Side-chain replacements in a minibinder against a bacterial STAS/SEC14 domain-containing protein

A methionine on a helix of the target, a bacterial STAS/SEC14 domain-containing protein, is the most distinctive residue of the site. It shares that helix with a valine, an isoleucine and an arginine, and loops lie alongside. The binder is a helical protein of 65 residues. All structures and binding outcomes here come from computation, and none is measured.

Target sequence: MEKITIIDNEFVTMWYYPDKKIIHHLFHQFLYGQAFRDTLNAGLDIFKKYDAHKWLSDDRHNAALPKEDVDWAQTNWFPRVMNAGWKFWAVVMPEQVIGQMNMKRFVKNYSEQGLIVQVFGDAEAALTWLQSQ

Starting binder sequence: MTVEELLARFPTEEQRRKVARIIAMLRARGFSDEEIEDMLREMLRQGPRVSVEEVLRELERLEAQ

Folding the sequences together gives this model.
Amino acid sequence: MEKITIIDNEFVTMWYYPDKKIIHHLFHQFLYGQAFRDTLNAGLDIFKKYDAHKWLSDDRHNAALPKEDVDWAQTNWFPRVMNAGWKFWAVVMPEQVIGQMNMKRFVKNYSEQGLIVQVFGDAEAALTWLQSQ
Amino acid sequence: MTVEELLARFPTEEQRRKVARIIAMLRARGFSDEEIEDMLREMLRQGPRVSVEEVLRELERLEAQ
Repeated sequence: MEKITIIDNEFVTMWYYPDKKIIHHLFHQFLYGQAFRDTLNAGLDIFKKYDAHKWLSDDRHNAALPKEDVDWAQTNWFPRVMNAGWKFWAVVMPEQVIGQMNMKRFVKNYSEQGLIVQVFGDAEAALTWLQSQ
Repeated sequence: MTVEELLARFPTEEQRRKVARIIAMLRARGFSDEEIEDMLREMLRQGPRVSVEEVLRELERLEAQ
């Protein structure tokens, strides 16, 4: 699929796939604080701009977020992105155990609030699933 | 399995001491015993020699922030 680069730095790359309206981020290293929040907000901006509903999180290199970032994502960012139309979340889990623990909490919380979530072993499978939704 | 039963499965005394410290750090941060049990099972599955050091390093980083 054609893709547009939204963010590309040493910590994160974010793409948008206009054909199927998919947002895709790949963390290269652990990202937290304002840079993490800016990344998530960039994806929200894309949802609003293009009326997108699908997000691929490739978190293989992520770790445990500080509490402030977790709280912000759950109480501030998530309601806004759901209101913008988020429907499908494909997740490639962190390799580190502590990152998995952190992500499992997000998956549980967001799934309970109605997000359709699926976990994958690699980004290719995750992208294929999102394309078929 | 309980947290104590899973702790006992780590092969060396050094690892068990480190895992006991990890458990204490997670409880202090409000993680439930069920969450801790899930994490310990995964640490054993991935190989305790590497996973114990990885988790301890990350928790120490969070405490330093």

Each variant is built on and compared with the reference, the best design up to that point, which is initially the starting binder. Replacements are always in the binder.

The first variant is E35->K, on helix 3, where the glutamate forms a salt bridge with target R105. Swapped into the reference, the change is predicted to impair binding severely. No reliable pose emerges, probably because lysine replaces an attraction with repulsion between positive charges.

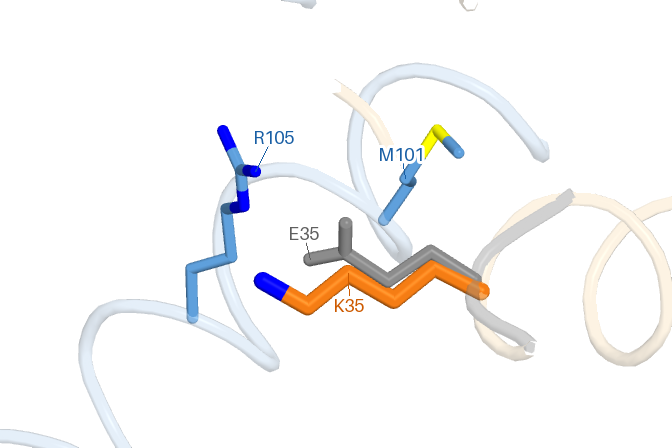
E35->K overlaid on the reference pose near target M101 and R105, with the old side chain gray, the new one orange and target residues blue. These views use one predicted model apiece and draw its polar contacts as dashes; some don't hold up in repeat predictions, and the text doesn't count them.

M39->R replaces a helix 3 methionine that rests against target V97 and M101. This variant should bind far less tightly than the reference, and its position on the target is uncertain. A long, charged side chain likely fits poorly against these nonpolar residues.

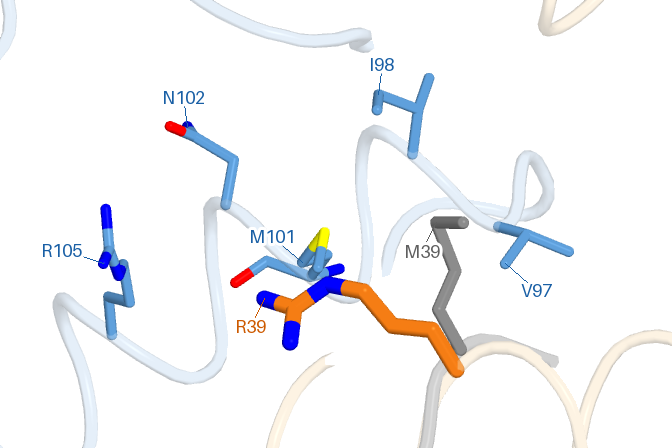
M39->R overlaid on the reference pose, with target V97, I98, M101, N102 and R105.

I36->Y enlarges a helix 3 residue that only grazes target M101. The binder is predicted to bind about as before, so the reference stays. Tyrosine lies against M101 and hydrogen bonds appear elsewhere, but binder E42 and M43 lose contact with target V97. The gains and losses may cancel.

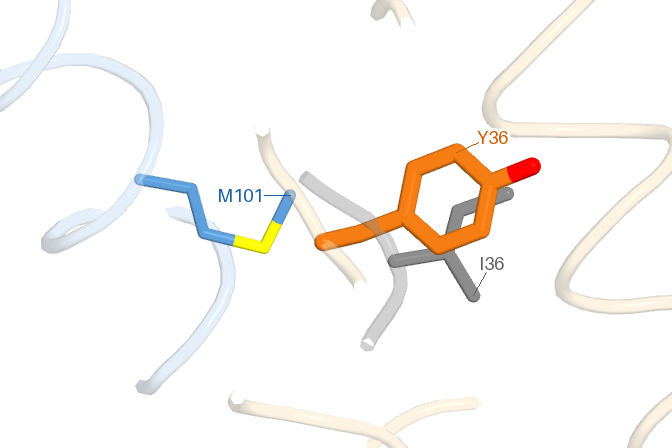
I36->Y beside target M101.

E35->H and E54->R together replace the salt-bridge partner of target R105 and a helix 4 residue touching target Q96. The pair sharply weakens predicted binding and leaves no dependable pose. Losing the acid at 35 would fit the lysine result, but the two effects cannot be separated.

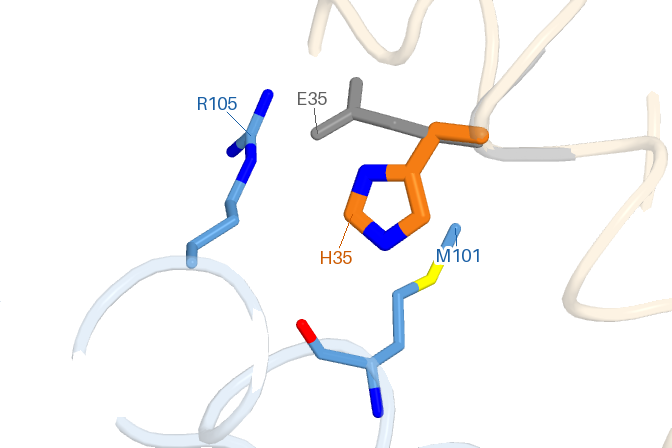
E35->H overlaid on the reference pose, with target M101 and R105.

L26->M alters a helix 2 leucine against target M101, while Q46->L removes a helix 3 hydrogen bond to the backbone of target E95. The variant is expected to bind less tightly, and its pose is unresolved. Leucine's side chain cannot make that bond, although the more flexible methionine could also be responsible.

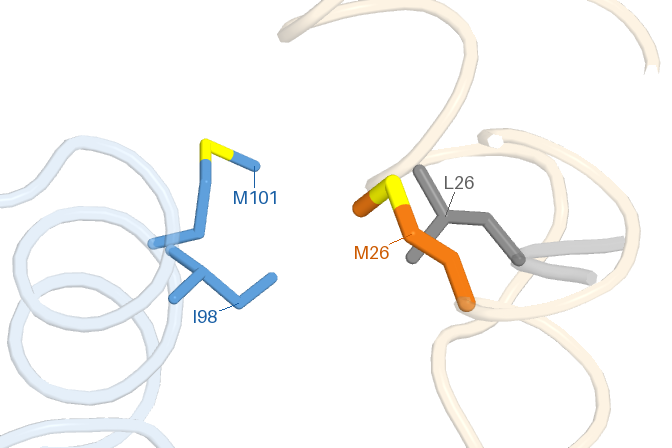
L26->M with target I98 and M101.

G30->V adds a branched side chain to a binder loop that brushes target R105. The binder is now computed to bind less readily. The pose shifts: valine meets target K67, and the salt bridge to R105 disappears. The loop may need backbone angles that glycine adopts more easily.

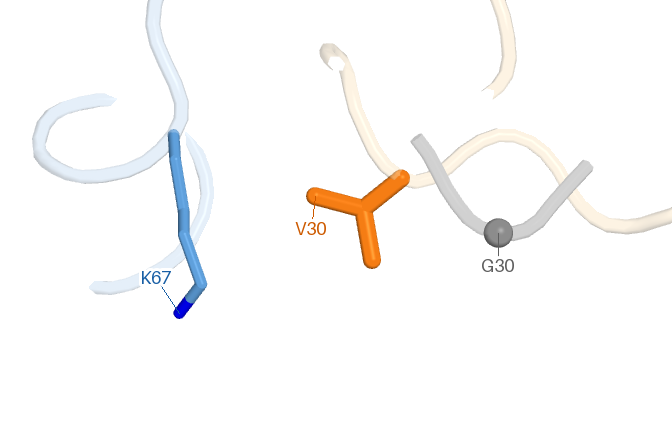
G30->V beside target K67.

L26->K puts a charge where leucine meets target M101, and R61->P replaces a helix 4 arginine that hydrogen-bonds to the backbone of target A64. Together they greatly reduce predicted binding, with no trustworthy pose. Either a buried lysine or a helix-distorting proline could account for this.

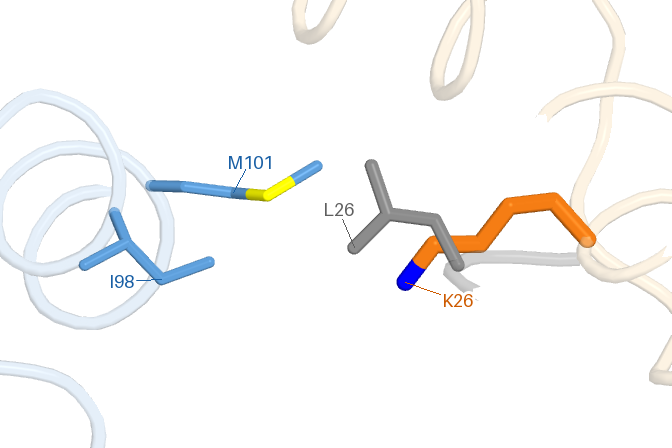
L26->K overlaid on the reference pose, with target I98 and M101.

R29->S on helix 2 and R49->E on helix 4 replace arginines that make no consistent target contact. The variant should bind more tightly, and it becomes the reference with both replacements. Neither new residue holds a contact, so contacts do not explain the gain. A more negative binder may suit the region around target R105.

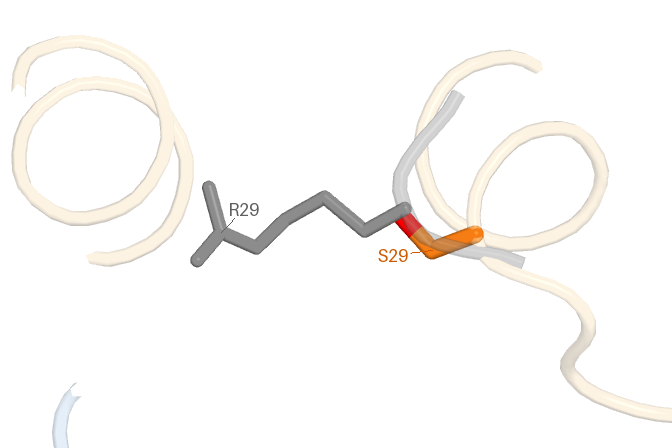
R29->S, with no target residue close enough to draw.

L62->E replaces a helix 4 leucine lying against target A64. The binder is now predicted to bind far less readily, and no convincing pose is found. A carboxylate pressed against alanine would probably shed water without gaining a partner.

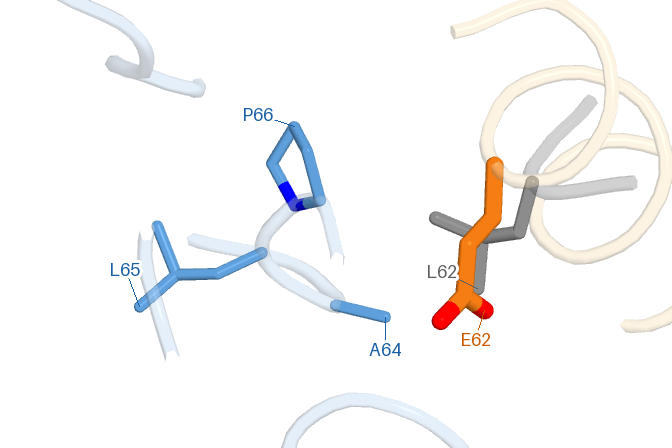
L62->E with target A64, L65 and P66.

E58->V shortens a helix 4 glutamate that lies along target I98. Introduced into the reference, it strongly impairs predicted binding. Valine still touches I98, but binder E42 and Q46 lose their hydrogen bonds to target Q100 and E95. Nonpolar contact alone appears insufficient here.

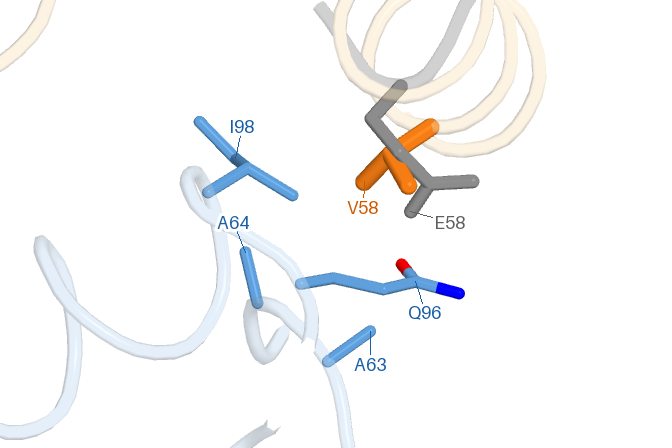
E58->V with target A63, A64, Q96 and I98.

F31->D replaces a loop phenylalanine resting on target M101 and R105, and L62->R replaces the leucine against target A64. The variant should bind much less tightly, and it cannot be placed reliably. Both replacements turn nonpolar contacts into charges, and either could be responsible.

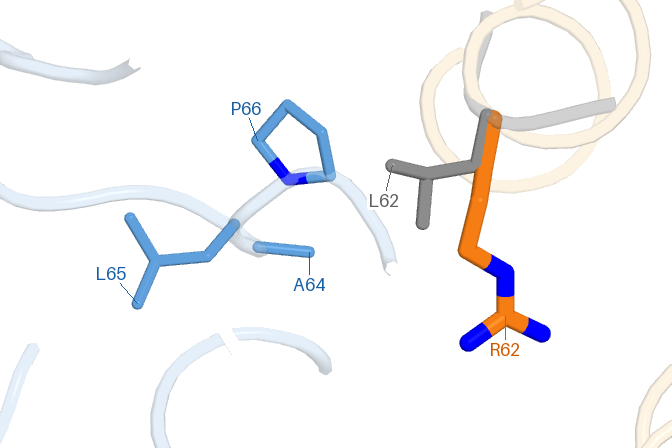
L62->R overlaid on the reference pose, with target A64, L65 and P66.

M39->G removes a side chain that, in the current reference, touches target V97, I98 and M101. The binder is now predicted to bind far more readily, and this variant becomes the reference. Glycine only skims V97 and M101, while binder E58 gains contact with target A63. Together with the arginine result, this suggests that long side chains at 39 crowd the target helix.

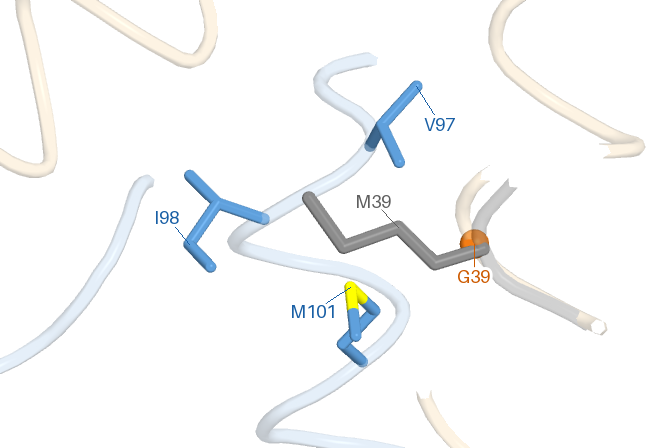
M39->G with target V97, I98 and M101.

F31->D, at the ring against target M101 and R105, is next paired with S32->W, at a loop serine that grazes R105. The pair cuts predicted binding sharply and yields no credible pose. Loss of the ring is a plausible cause, but the bulky tryptophan may also interfere.

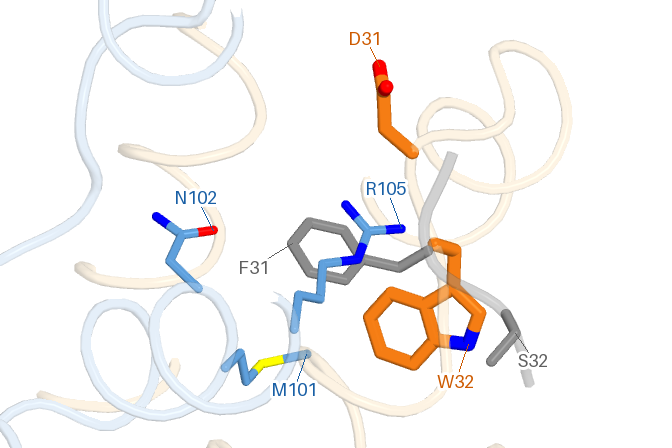
F31->D and S32->W overlaid on the reference pose, with target M101, N102 and R105.

E58->A truncates the glutamate, now in contact with target A63 and I98. The variant is expected to bind less tightly. Alanine hardly reaches I98, and binder R61 loses its hydrogen bond to target A64. Glutamate may both fill this space and help position the arginine.

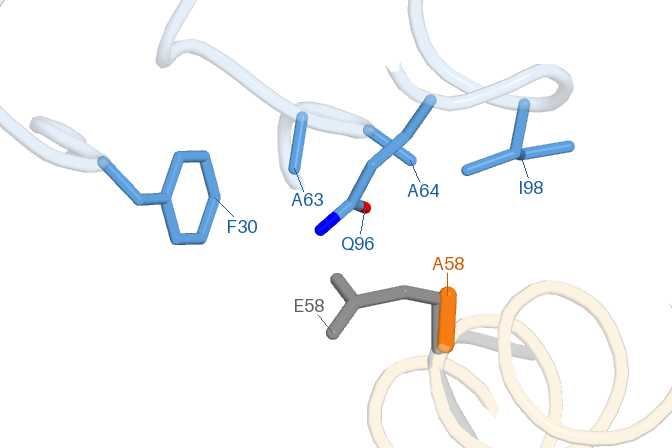
E58->A with target F30, A63, A64, Q96 and I98.

V50->R changes a helix 4 valine with no regular target contact. The binder is now computed to bind more readily, and the replacement is carried forward. Arginine also stays clear of the target, but binder V55 gains contact with target I98, and binder E58 leaves target A63 to touch Q96 and hydrogen-bond to the V97 backbone. The effect seems indirect, and the added positive charge argues against a simple net-charge rule.

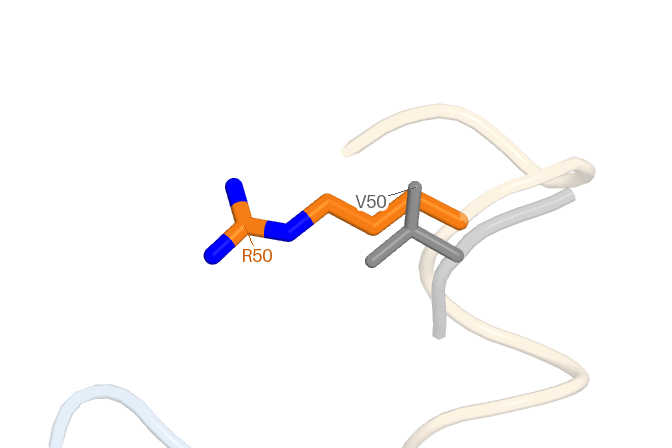
V50->R, with no target residue close enough to draw.

F31->M exchanges the ring against target M101 and R105 for a flexible nonpolar chain. The change lowers predicted binding. Methionine touches both residues, but the hydrogen bond from the binder G30 backbone to R105 is lost, as is that from binder E42 to target Q100. The rigid ring probably seats the loop better.

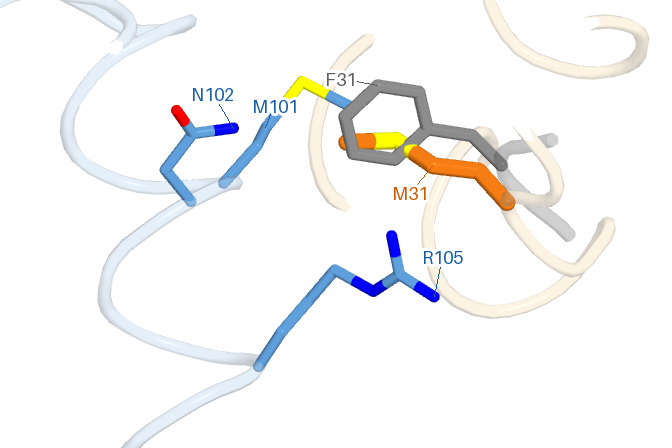
F31->M with target M101, N102 and R105.

E58->Y replaces a glutamate that now touches target Q96 and I98 and hydrogen-bonds to the backbone of V97, I98 and G99. The variant should bind far less tightly. Tyrosine keeps I98 and reaches target F30, A63 and A64, bonding to the A64 backbone, but the original hydrogen bonds and the salt bridge to target R105 vanish. A carboxylate suits the free backbone NH groups at the start of a helix, a likely role that valine, alanine and tyrosine cannot reproduce.

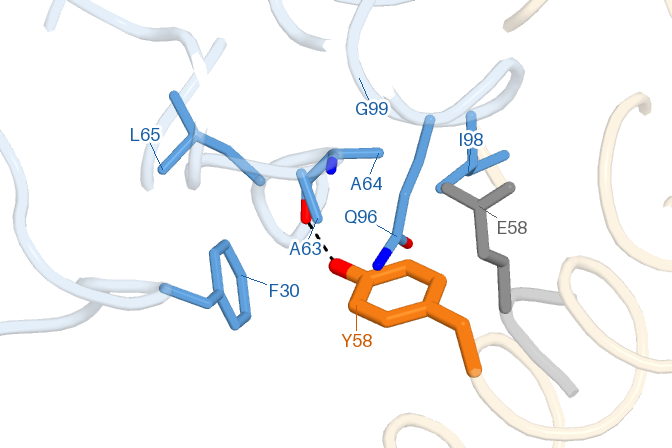
E58->Y with target F30, A63, A64, L65, Q96, I98 and G99.

Q46->R lengthens the residue hydrogen-bonded to the backbone of target E95. The binder is now predicted to bind much less readily. Arginine keeps that bond and adds contact with target V97, but binder E42 loses V97 and Q100, and binder G30 loses its bond to target R105. The larger side chain may displace E42.

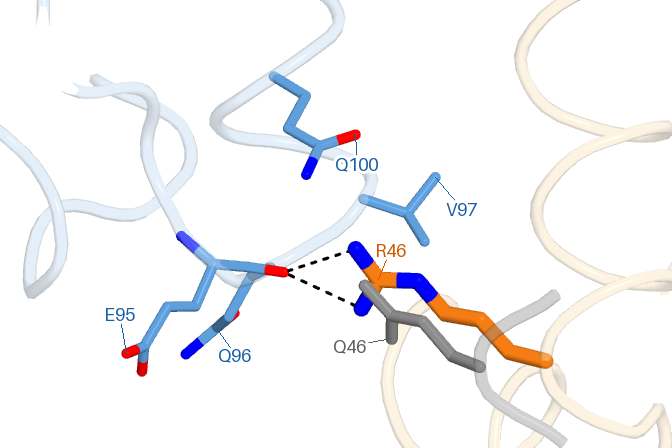
Q46->R with target E95, Q96, V97 and Q100.

R61->K replaces the arginine that lies against target F30 and hydrogen-bonds to the backbone of target A64. Although it preserves the charge, the change greatly impairs predicted binding. Lysine makes no lasting target contact, suggesting that the reach and flat guanidinium group of arginine matter.

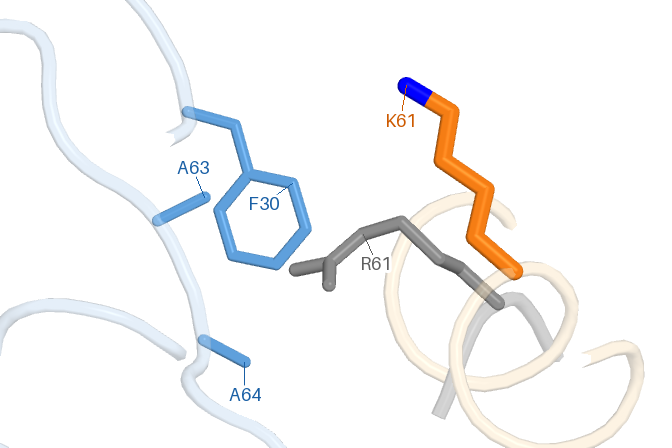
R61->K with target F30, A63 and A64.

The best design overall carries R29->S, R49->E, M39->G and V50->R. It is predicted to bind far better than the starting binder, with a confidently modelled interface.

Final binder sequence: MTVEELLARFPTEEQRRKVARIIAMLRASGFSDEEIEDGLREMLRQGPERSVEEVLRELERLEAQ

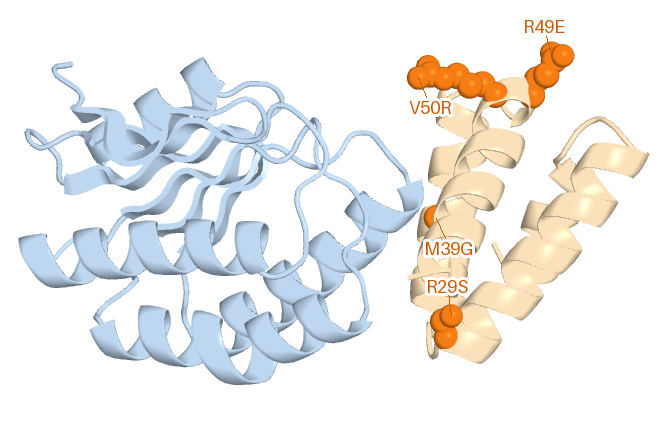
The final complex, with the target pale blue, the binder pale orange and the side chains that differ from the start as orange spheres.

The predictions favor a binder that covers target V97, I98 and M101 with nonpolar side chains while leaving them room. Binder L26 and F31 cover M101, and M43, V55 and L59 cover V97 and I98. A ring is preferred over methionine at 31, and glycine over longer side chains at 39. Leucine at 62 suits target A64, and glycine at 30 suits the loop beside target R105.

Around this patch, the predictions favor specific polar partners: glutamate at 35 for target R105, glutamate at 58 for the backbone of target V97 to G99, glutamine at 46 for the target E95 backbone, and arginine at 61 for target F30 and A64. Binder E42 adds a hydrogen bond to target Q100. The features to avoid are a positive charge facing R105, charges on the nonpolar contacts, bulk at 39, and replacements that keep only the charge or a single contact of these polar partners. Positions away from the interface can also improve predicted binding, for reasons the contacts leave unclear.